Q: The target is a polymerase nucleotidyl transferase domain-containing protein from Aspergillaceae.

Target sequence: MEQMQQQLLQNPFHHLDVVAKEVSTALTSAKCRHGFVNGYAASLVGGTRLTDDVDVIVDADPAEARNLLLRANSCFQVTQANKLVFIGEADATSIELLRGGQTQQLKLPEASSAPLHEVTHGELSGRIDDDKPIPIIHPSVLVLTKTKRWAIYAESTRPKSLKKARGDVADIETILEWLAKHNLCINFTGYPEKPKEELICGVRKLYQMNVAIRPLLKSTMEPQDFGRISS

Starting minibinder: MSKEVKREIKKAPILLFYIVVRLQQQGFKDKELVERAEKAIKELVEIITKPFSDEERVIRLKKLKEILEELLGELKAEDRQ

This is the structural model for those sequences.
Amino acid sequence: MEQMQQQLLQNPFHHLDVVAKEVSTALTSAKCRHGFVNGYAASLVGGTRLTDDVDVIVDADPAEARNLLLRANSCFQVTQANKLVFIGEADATSIELLRGGQTQQLKLPEASSAPLHEVTHGELSGRIDDDKPIPIIHPSVLVLTKTKRWAIYAESTRPKSLKKARGDVADIETILEWLAKHNLCINFTGYPEKPKEELICGVRKLYQMNVAIRPLLKSTMEPQDFGRISS
Amino acid sequence: MSKEVKREIKKAPILLFYIVVRLQQQGFKDKELVERAEKAIKELVEIITKPFSDEERVIRLKKLKEILEELLGELKAEDRQ
Repeated sequence: MEQMQQQLLQNPFHHLDVVAKEVSTALTSAKCRHGFVNGYAASLVGGTRLTDDVDVIVDADPAEARNLLLRANSCFQVTQANKLVFIGEADATSIELLRGGQTQQLKLPEASSAPLHEVTHGELSGRIDDDKPIPIIHPSVLVLTKTKRWAIYAESTRPKSLKKARGDVADIETILEWLAKHNLCINFTGYPEKPKEELICGVRKLYQMNVAIRPLLKSTMEPQDFGRISS
Repeated sequence: MSKEVKREIKKAPILLFYIVVRLQQQGFKDKELVERAEKAIKELVEIITKPFSDEERVIRLKKLKEILEELLGELKAEDRQ
């Protein structure tokens, strides 16, 4: 019983944190600018949702970045399904290397210039035990990437899409709470790959459909931008 | 124990981790919140270790998740003050 209680108090994301540090070490050594995104990044700012994958935007061709990882550490491998994984002690962790998009609607923040936030021991001491910070897309931009994806699924009646939309709202709320705690606002100019008008429309839809997060939106938006979503 | 129940069991430790971290940051000074967290840990251990049916585990996990979410919400509200 006491041994089980101690096990339950350990970092539940340890296996992902190991992978993220190995990915970041290899990319940094190759001078490849990068930042973690999606569910794993949300977990680093307080997200409580279960997540199984590590997604990272990279300032390189994804195939070249994959080769960098494969050469850096034998625990990086490619499965029969052509998926990049990291072979840990217990399980394999899937890794997605991301860059760009083919249309303006699909365009991700460019890793070459996107604002980054370094998650450090002092910020998350129960989880980050050493001085190697983990770079994520800055939460002021990460929230916009999550809102864009949420908007795709927000009005769907399909069960899988609704579950994904609810998960995105939970992550958005966590990110907004982080921004509010740090006296920061949503940074539309940090995501120039998307027109601000499109990003504002997504946030307006979020405001209209999710009454519970409206106070967080008010406290994390410049007054001019908040006026555009609340009217 | 089904695969779905095993996955649901994995979600509670995530909530507990952040609850304990926040209690530690406060120095464990709020004894009511500490006691609620301790009771939640014991309930999770029982859900994992005792020979409950899958149906009983699901019912208990749902109640536990609600307790953990409420506790985490109260701790988050204190941090903003």

A: All structures here are computed, as is every verdict on whether binding strengthens, weakens or holds.

Q: The first step is Y18H, in the binder's first helix. Tyr18 lies against target Phe13, Gly46 and Thr48 and hydrogen-bonds to Arg127 and the Ser43 backbone. What happens?

A: Predicted affinity rises, and His18 enters the working design. It keeps Gly46 and Thr48 but loses the other partners, while binder Arg80 loses a salt bridge to target Glu177. A smaller ring may suit this loop, though the contacts don't explain the gain.

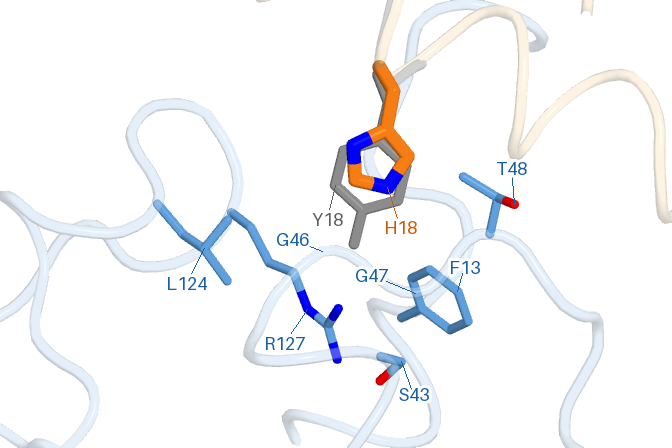
Y18H beside target Gly46 and Thr48, with the old side chain gray, the new one orange and target residues blue. Each close-up shows one of several predicted models, with close polar atoms joined by dashes; the text counts only contacts that most of the models share.

Q: What about F17L with V21A? In the same helix, Phe17 rests on target Asn11, Pro12, Gly126 and Arg127, while Val21 grazes Ser125.

A: Computed binding goes down sharply, so both are dropped. The binder cannot be placed reliably on the target. Losing the aromatic ring is a plausible cause, but the substitutions are not separated.

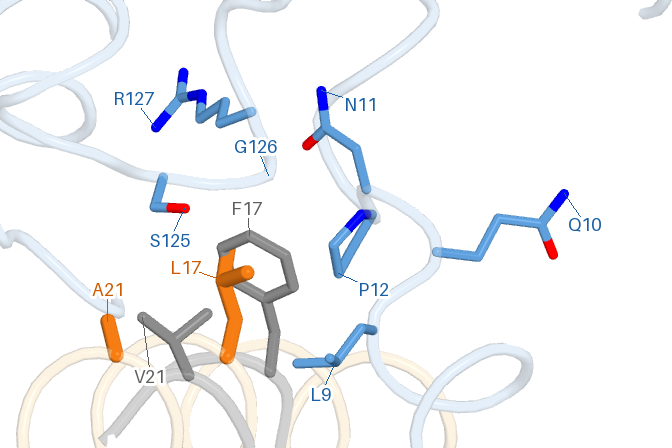
F17L and V21A near target Asn11, Pro12 and Ser125.

Q: And P13H? Binder Pro13, also in the first helix, only brushes target Leu8 and Pro12.

A: This is a predicted gain, and it is kept. His13 packs against both and hydrogen-bonds to the target backbone at Leu8 and Gln10. Binder Lys10 also gains a bond to the Pro12 backbone. Histidine probably supplies a donor, which proline lacks, where the target's helix gives way to a loop.

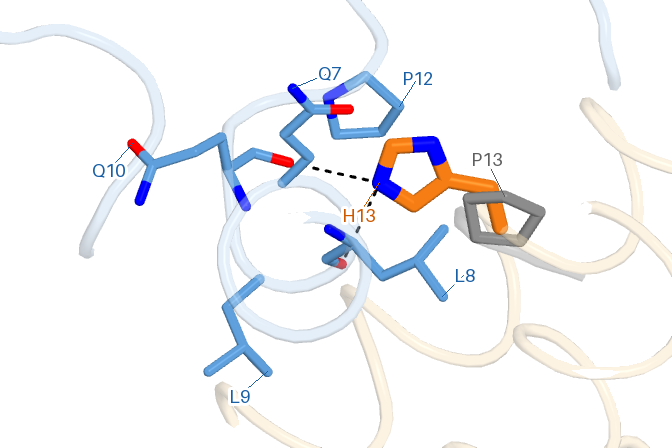
P13H with target Leu8, Gln10 and Pro12.

Q: Next come K11R and R80V. Binder Lys11 touches target Leu50, near the like-charged Lys163, and Arg80, in the third helix, skims Leu216.

A: Predicted affinity is about the same, and neither is adopted. Arg11 still meets Leu50, and Val80 has no lasting partner. Either long, positive side chain seems adequate at position 11.

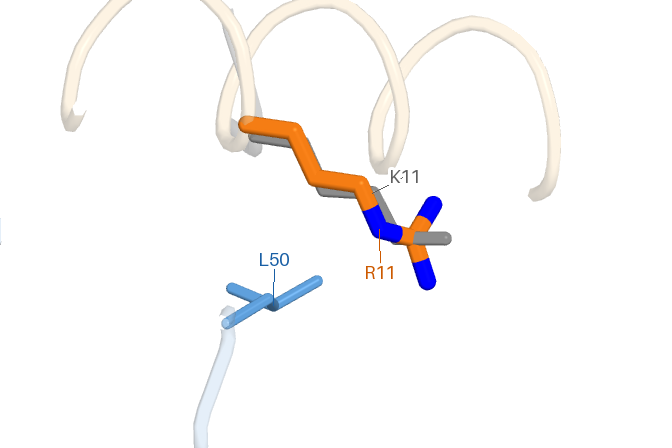
K11R next to target Leu50.

Q: How do F17W and L44A fare? Binder Phe17 now contacts target Gln10, Asn11, Pro12 and Gly126, and Leu44, in the second helix, leans on Leu8.

A: Computed binding goes up, and both join the working design. Trp17 spans target Asn11, Pro12, Leu124 and Arg127. Ala44 hardly reaches Leu8, but binder Ile48 now packs there, and His13 adds a bond to the target's Gln7 backbone. The broader ring may bridge the loops better, or alanine may let the helix settle, so the credit stays with the pair.

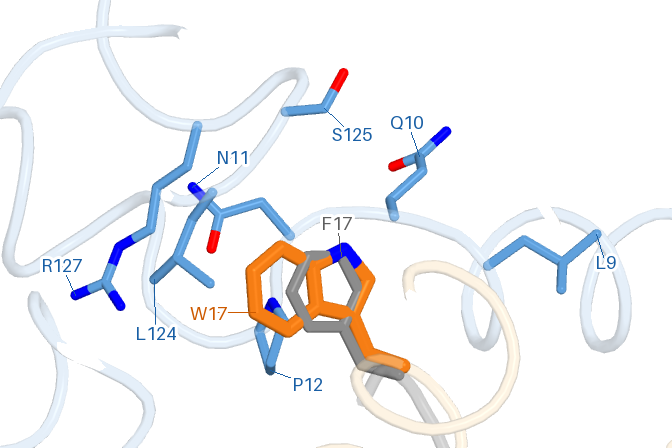
F17W among target Asn11, Pro12, Leu124 and Arg127.

Q: What does K42N do? Lys42, in the binder's second helix, has no consistent target partner.

A: Computed binding holds level, so Lys42 stays. Asn42 just grazes target Gln5, probably too lightly to matter.

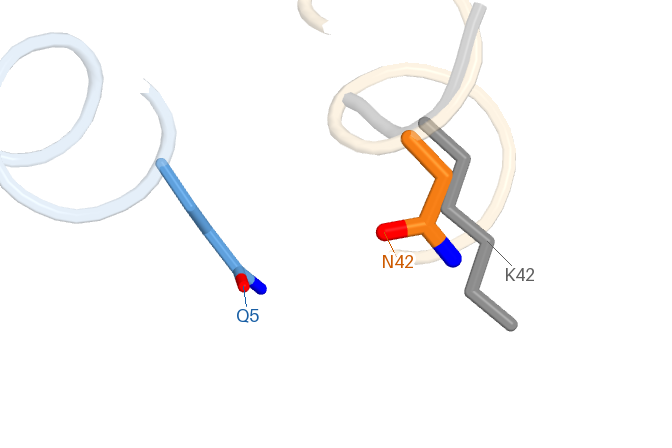
K42N near target Gln5.

Q: Consider R7Y with H18D. In the first helix, Arg7 touches target Leu50 and forms a salt bridge with Asp52. His18 sits on Gly46 and Thr48, here also bonding to the Gly47 backbone.

A: The predicted loss is large, and the pair is discarded. Tyr7 keeps Leu50 but cannot form the salt bridge. Asp18 retains only Thr48, and binder Leu15 loses its own contact with that residue. Removing a charge pair and putting a carboxylate near backbone carbonyls could each be costly.

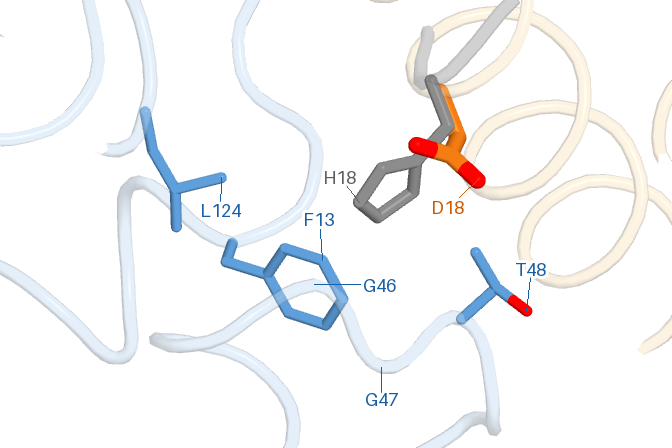
H18D beside target Gly46, Gly47 and Thr48.

Q: What about H13T and Q25M? Binder His13 bonds to the target backbone at Gln7, Leu8 and Gln10 and packs against Leu8 and Pro12. Gln25, further along the helix, brushes Glu123 and Ser125.

A: Predicted affinity falls, and neither is retained. Thr13 touches only Leu8, and Met25 finds no stable contact. Threonine is probably too short for the backbone bonds, although Q25M may contribute.

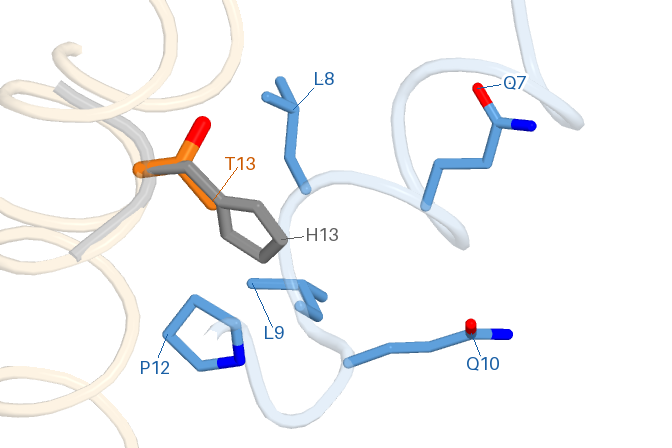
H13T with target Gln7, Leu8, Gln10 and Pro12.

Q: And I41L, where the binder's second helix meets target Gln5?

A: Predicted affinity is essentially unchanged, so Ile41 remains. Leu41 reaches target Leu8 and Leu9 as well as Gln5, but those added contacts bring no evident benefit.

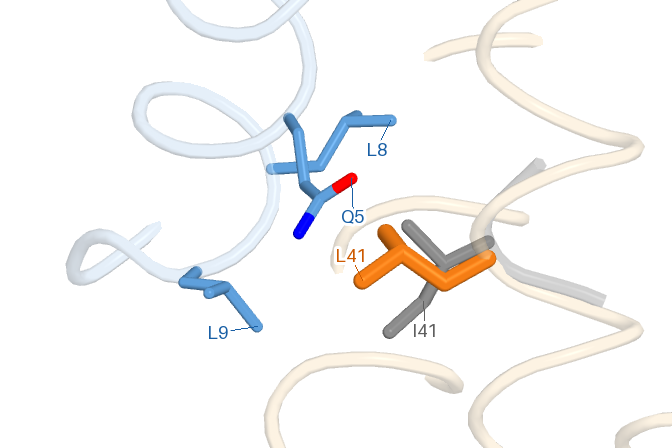
I41L against target Gln5, Leu8 and Leu9.

Q: The next step pairs K42N with V45A. Binder Lys42 has no regular partner, while Val45, on the same helix, covers target Met1, Met4 and Gln5.

A: Computed binding barely moves, and the working design stands. Asn42 hydrogen-bonds to Gln5, Ala45 keeps only Met4, and binder Leu16 and Glu46 pick up target Leu8 and Met1, respectively. Gains and losses might cancel.

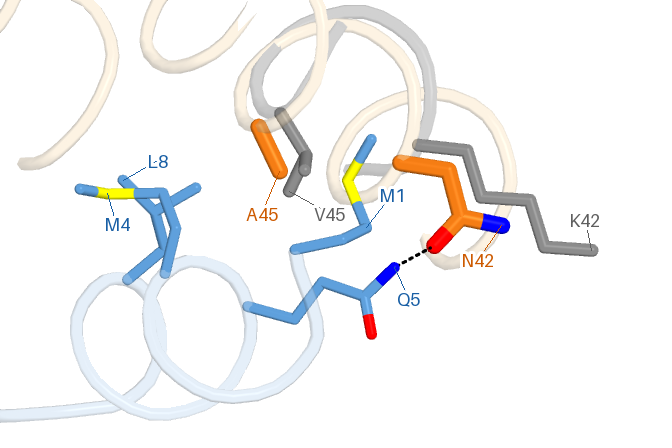
V45A and K42N near target Met1, Met4 and Gln5.

Q: What if V45A comes alone, trimming that same contact with target Met1, Met4 and Gln5?

A: It is predicted to be neutral and is not kept. Ala45 touches Met4, and binder Glu46 again takes up Met1. Alanine evidently needs no compensation from Asn42.

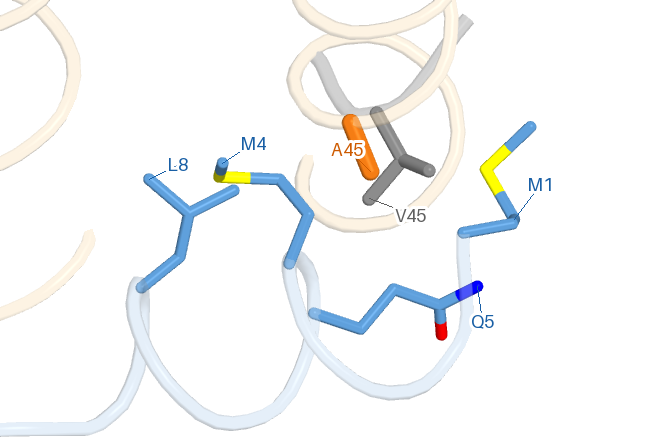
V45A with target Met1, Met4 and Gln5.

Q: And V5A with V45A? Val5, in the binder's first helix, has no settled target contact, and Val45 has the same partners as before.

A: Predicted affinity stays similar, so both valines remain. Ala5 is likewise unengaged, Ala45 meets target Met4 and Gln5, and binder Glu46 reaches Met1. Neither valine appears essential.

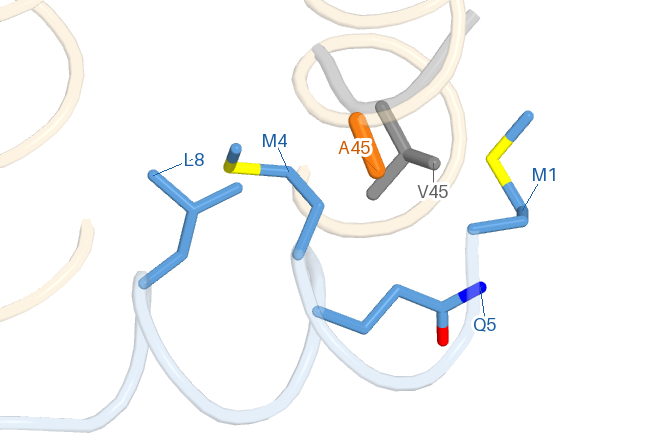
V45A facing target Met4 and Gln5.

Q: What about H13F alone, replacing the binder ring that bonds to the target backbone at Gln7, Leu8 and Gln10?

A: It is expected to hurt, so His13 stays. Phe13 packs against target Met4, Gln7 and Leu8 without those bonds. Binder Ile48 also loses Leu8, and Thr49 loses Met4. Together with the proline and threonine results, this suggests the site needs both reach and hydrogen bonding.

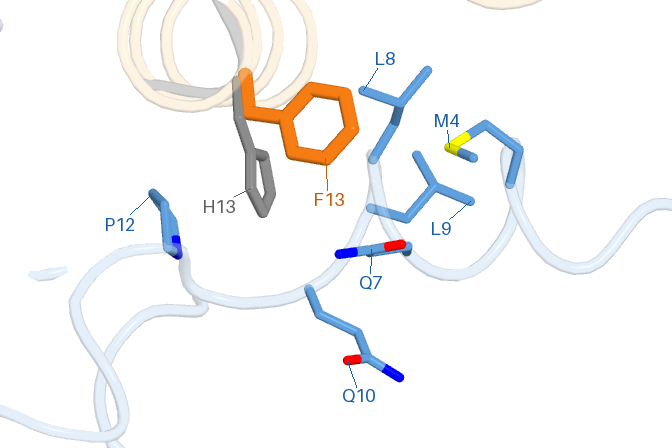
H13F by target Met4, Gln7 and Leu8.

Q: Does V34T matter? Val34, in the binder's second helix, makes no steady contact with the target.

A: Computed binding is much the same, and it is set aside. Thr34 also stays clear of the target, which likely explains the indifference.

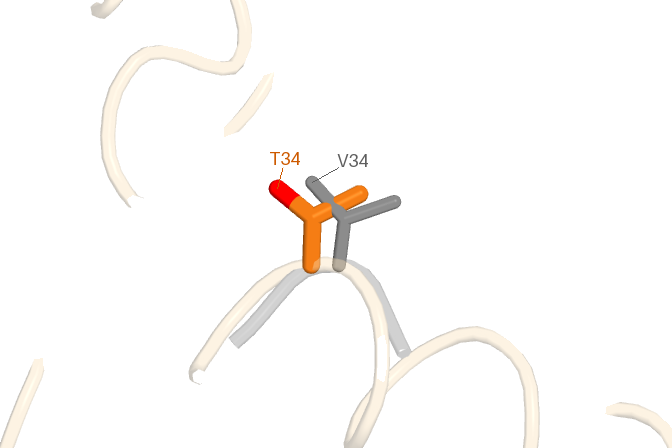
V34T, with no target residue near enough to draw.

Q: How about V45F, at the binder position covering target Met1, Met4 and Gln5?

A: Predicted affinity is lower, so Val45 is retained. Phe45 touches Met1 and Met4, but binder Ile48 and Thr49 lose target Leu8 and Met4, respectively. Since valine and alanine both fit, the bulky ring may wedge the helices apart.

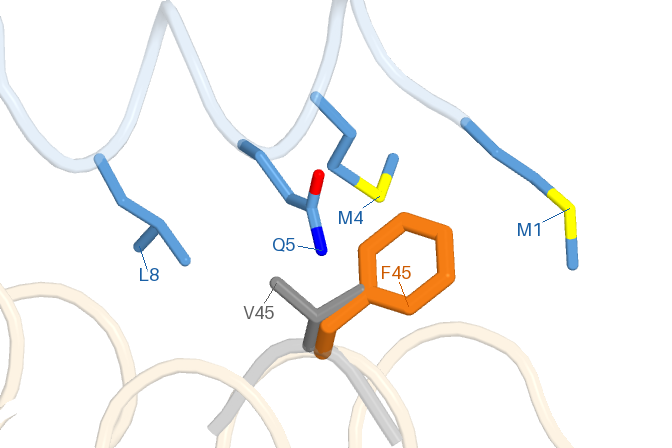
V45F against target Met1 and Met4.

Q: And T49I? Thr49, further along the binder's second helix, rests on target Met4.

A: No real change is predicted, and Thr49 stays. Ile49 contacts target Met1 instead, apparently an even trade.

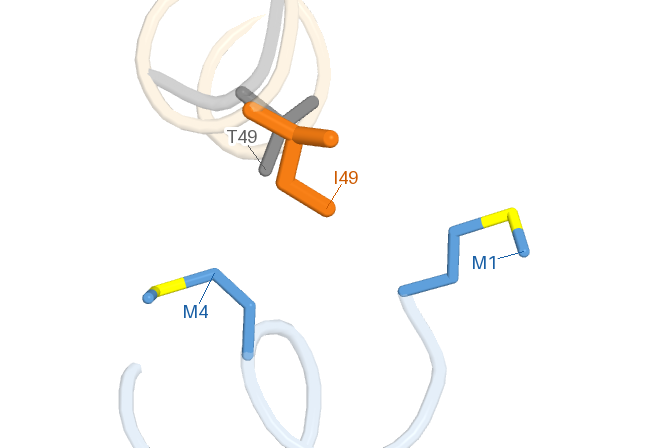
T49I near target Met1 and Met4.

Q: Which design is best overall?

A: The one carrying P13H, F17W, Y18H and L44A. Its predicted affinity is far higher than the starting design's, and its interface is modelled confidently.

Final sequence: MSKEVKREIKKAHILLWHIVVRLQQQGFKDKELVERAEKAIKEAVEIITKPFSDEERVIRLKKLKEILEELLGELKAEDRQ

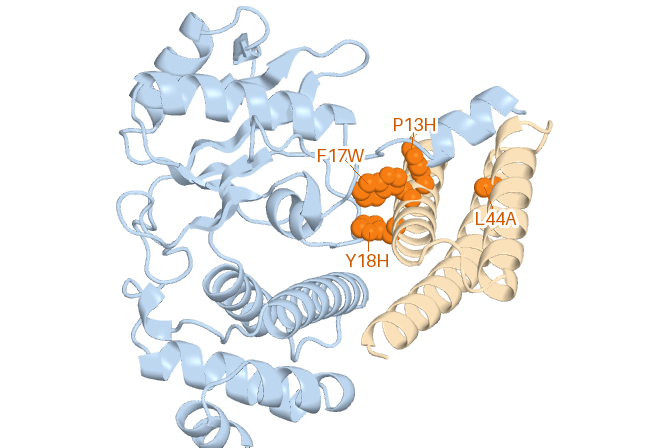
The final complex, with the target pale blue, the binder pale orange and side chains that differ from the start as orange spheres.

Q: What does this target want from a binder?

A: The predictions favor an interface carried by the first helix. Histidine at 13 bonds to the target backbone from Gln7 to Gln10, a large aromatic at 17 lies between Pro12 and Leu124, and histidine at 18 suits the loop from Gly46 to Thr48. Binder Ile14 packs against target Pro12, Phe13, Thr48 and Leu50, though it is never varied. Binder Arg7 pairs with target Asp52, while binder Lys76 and, in the final model, Arg80 pair with target Glu177.

Along the target's first helix, they favor small to medium side chains: alanine at binder position 44 alongside Trp17, valine or alanine at 45, and isoleucine or leucine at 41. Binder positions 5, 34, 42 and 49 tolerate the changes tried.

They disfavor phenylalanine at 13 or 45 and, less certainly, threonine at 13. The largest predicted losses come from shrinking 17 and 21 together, and from replacing Arg7 while placing aspartate at 18.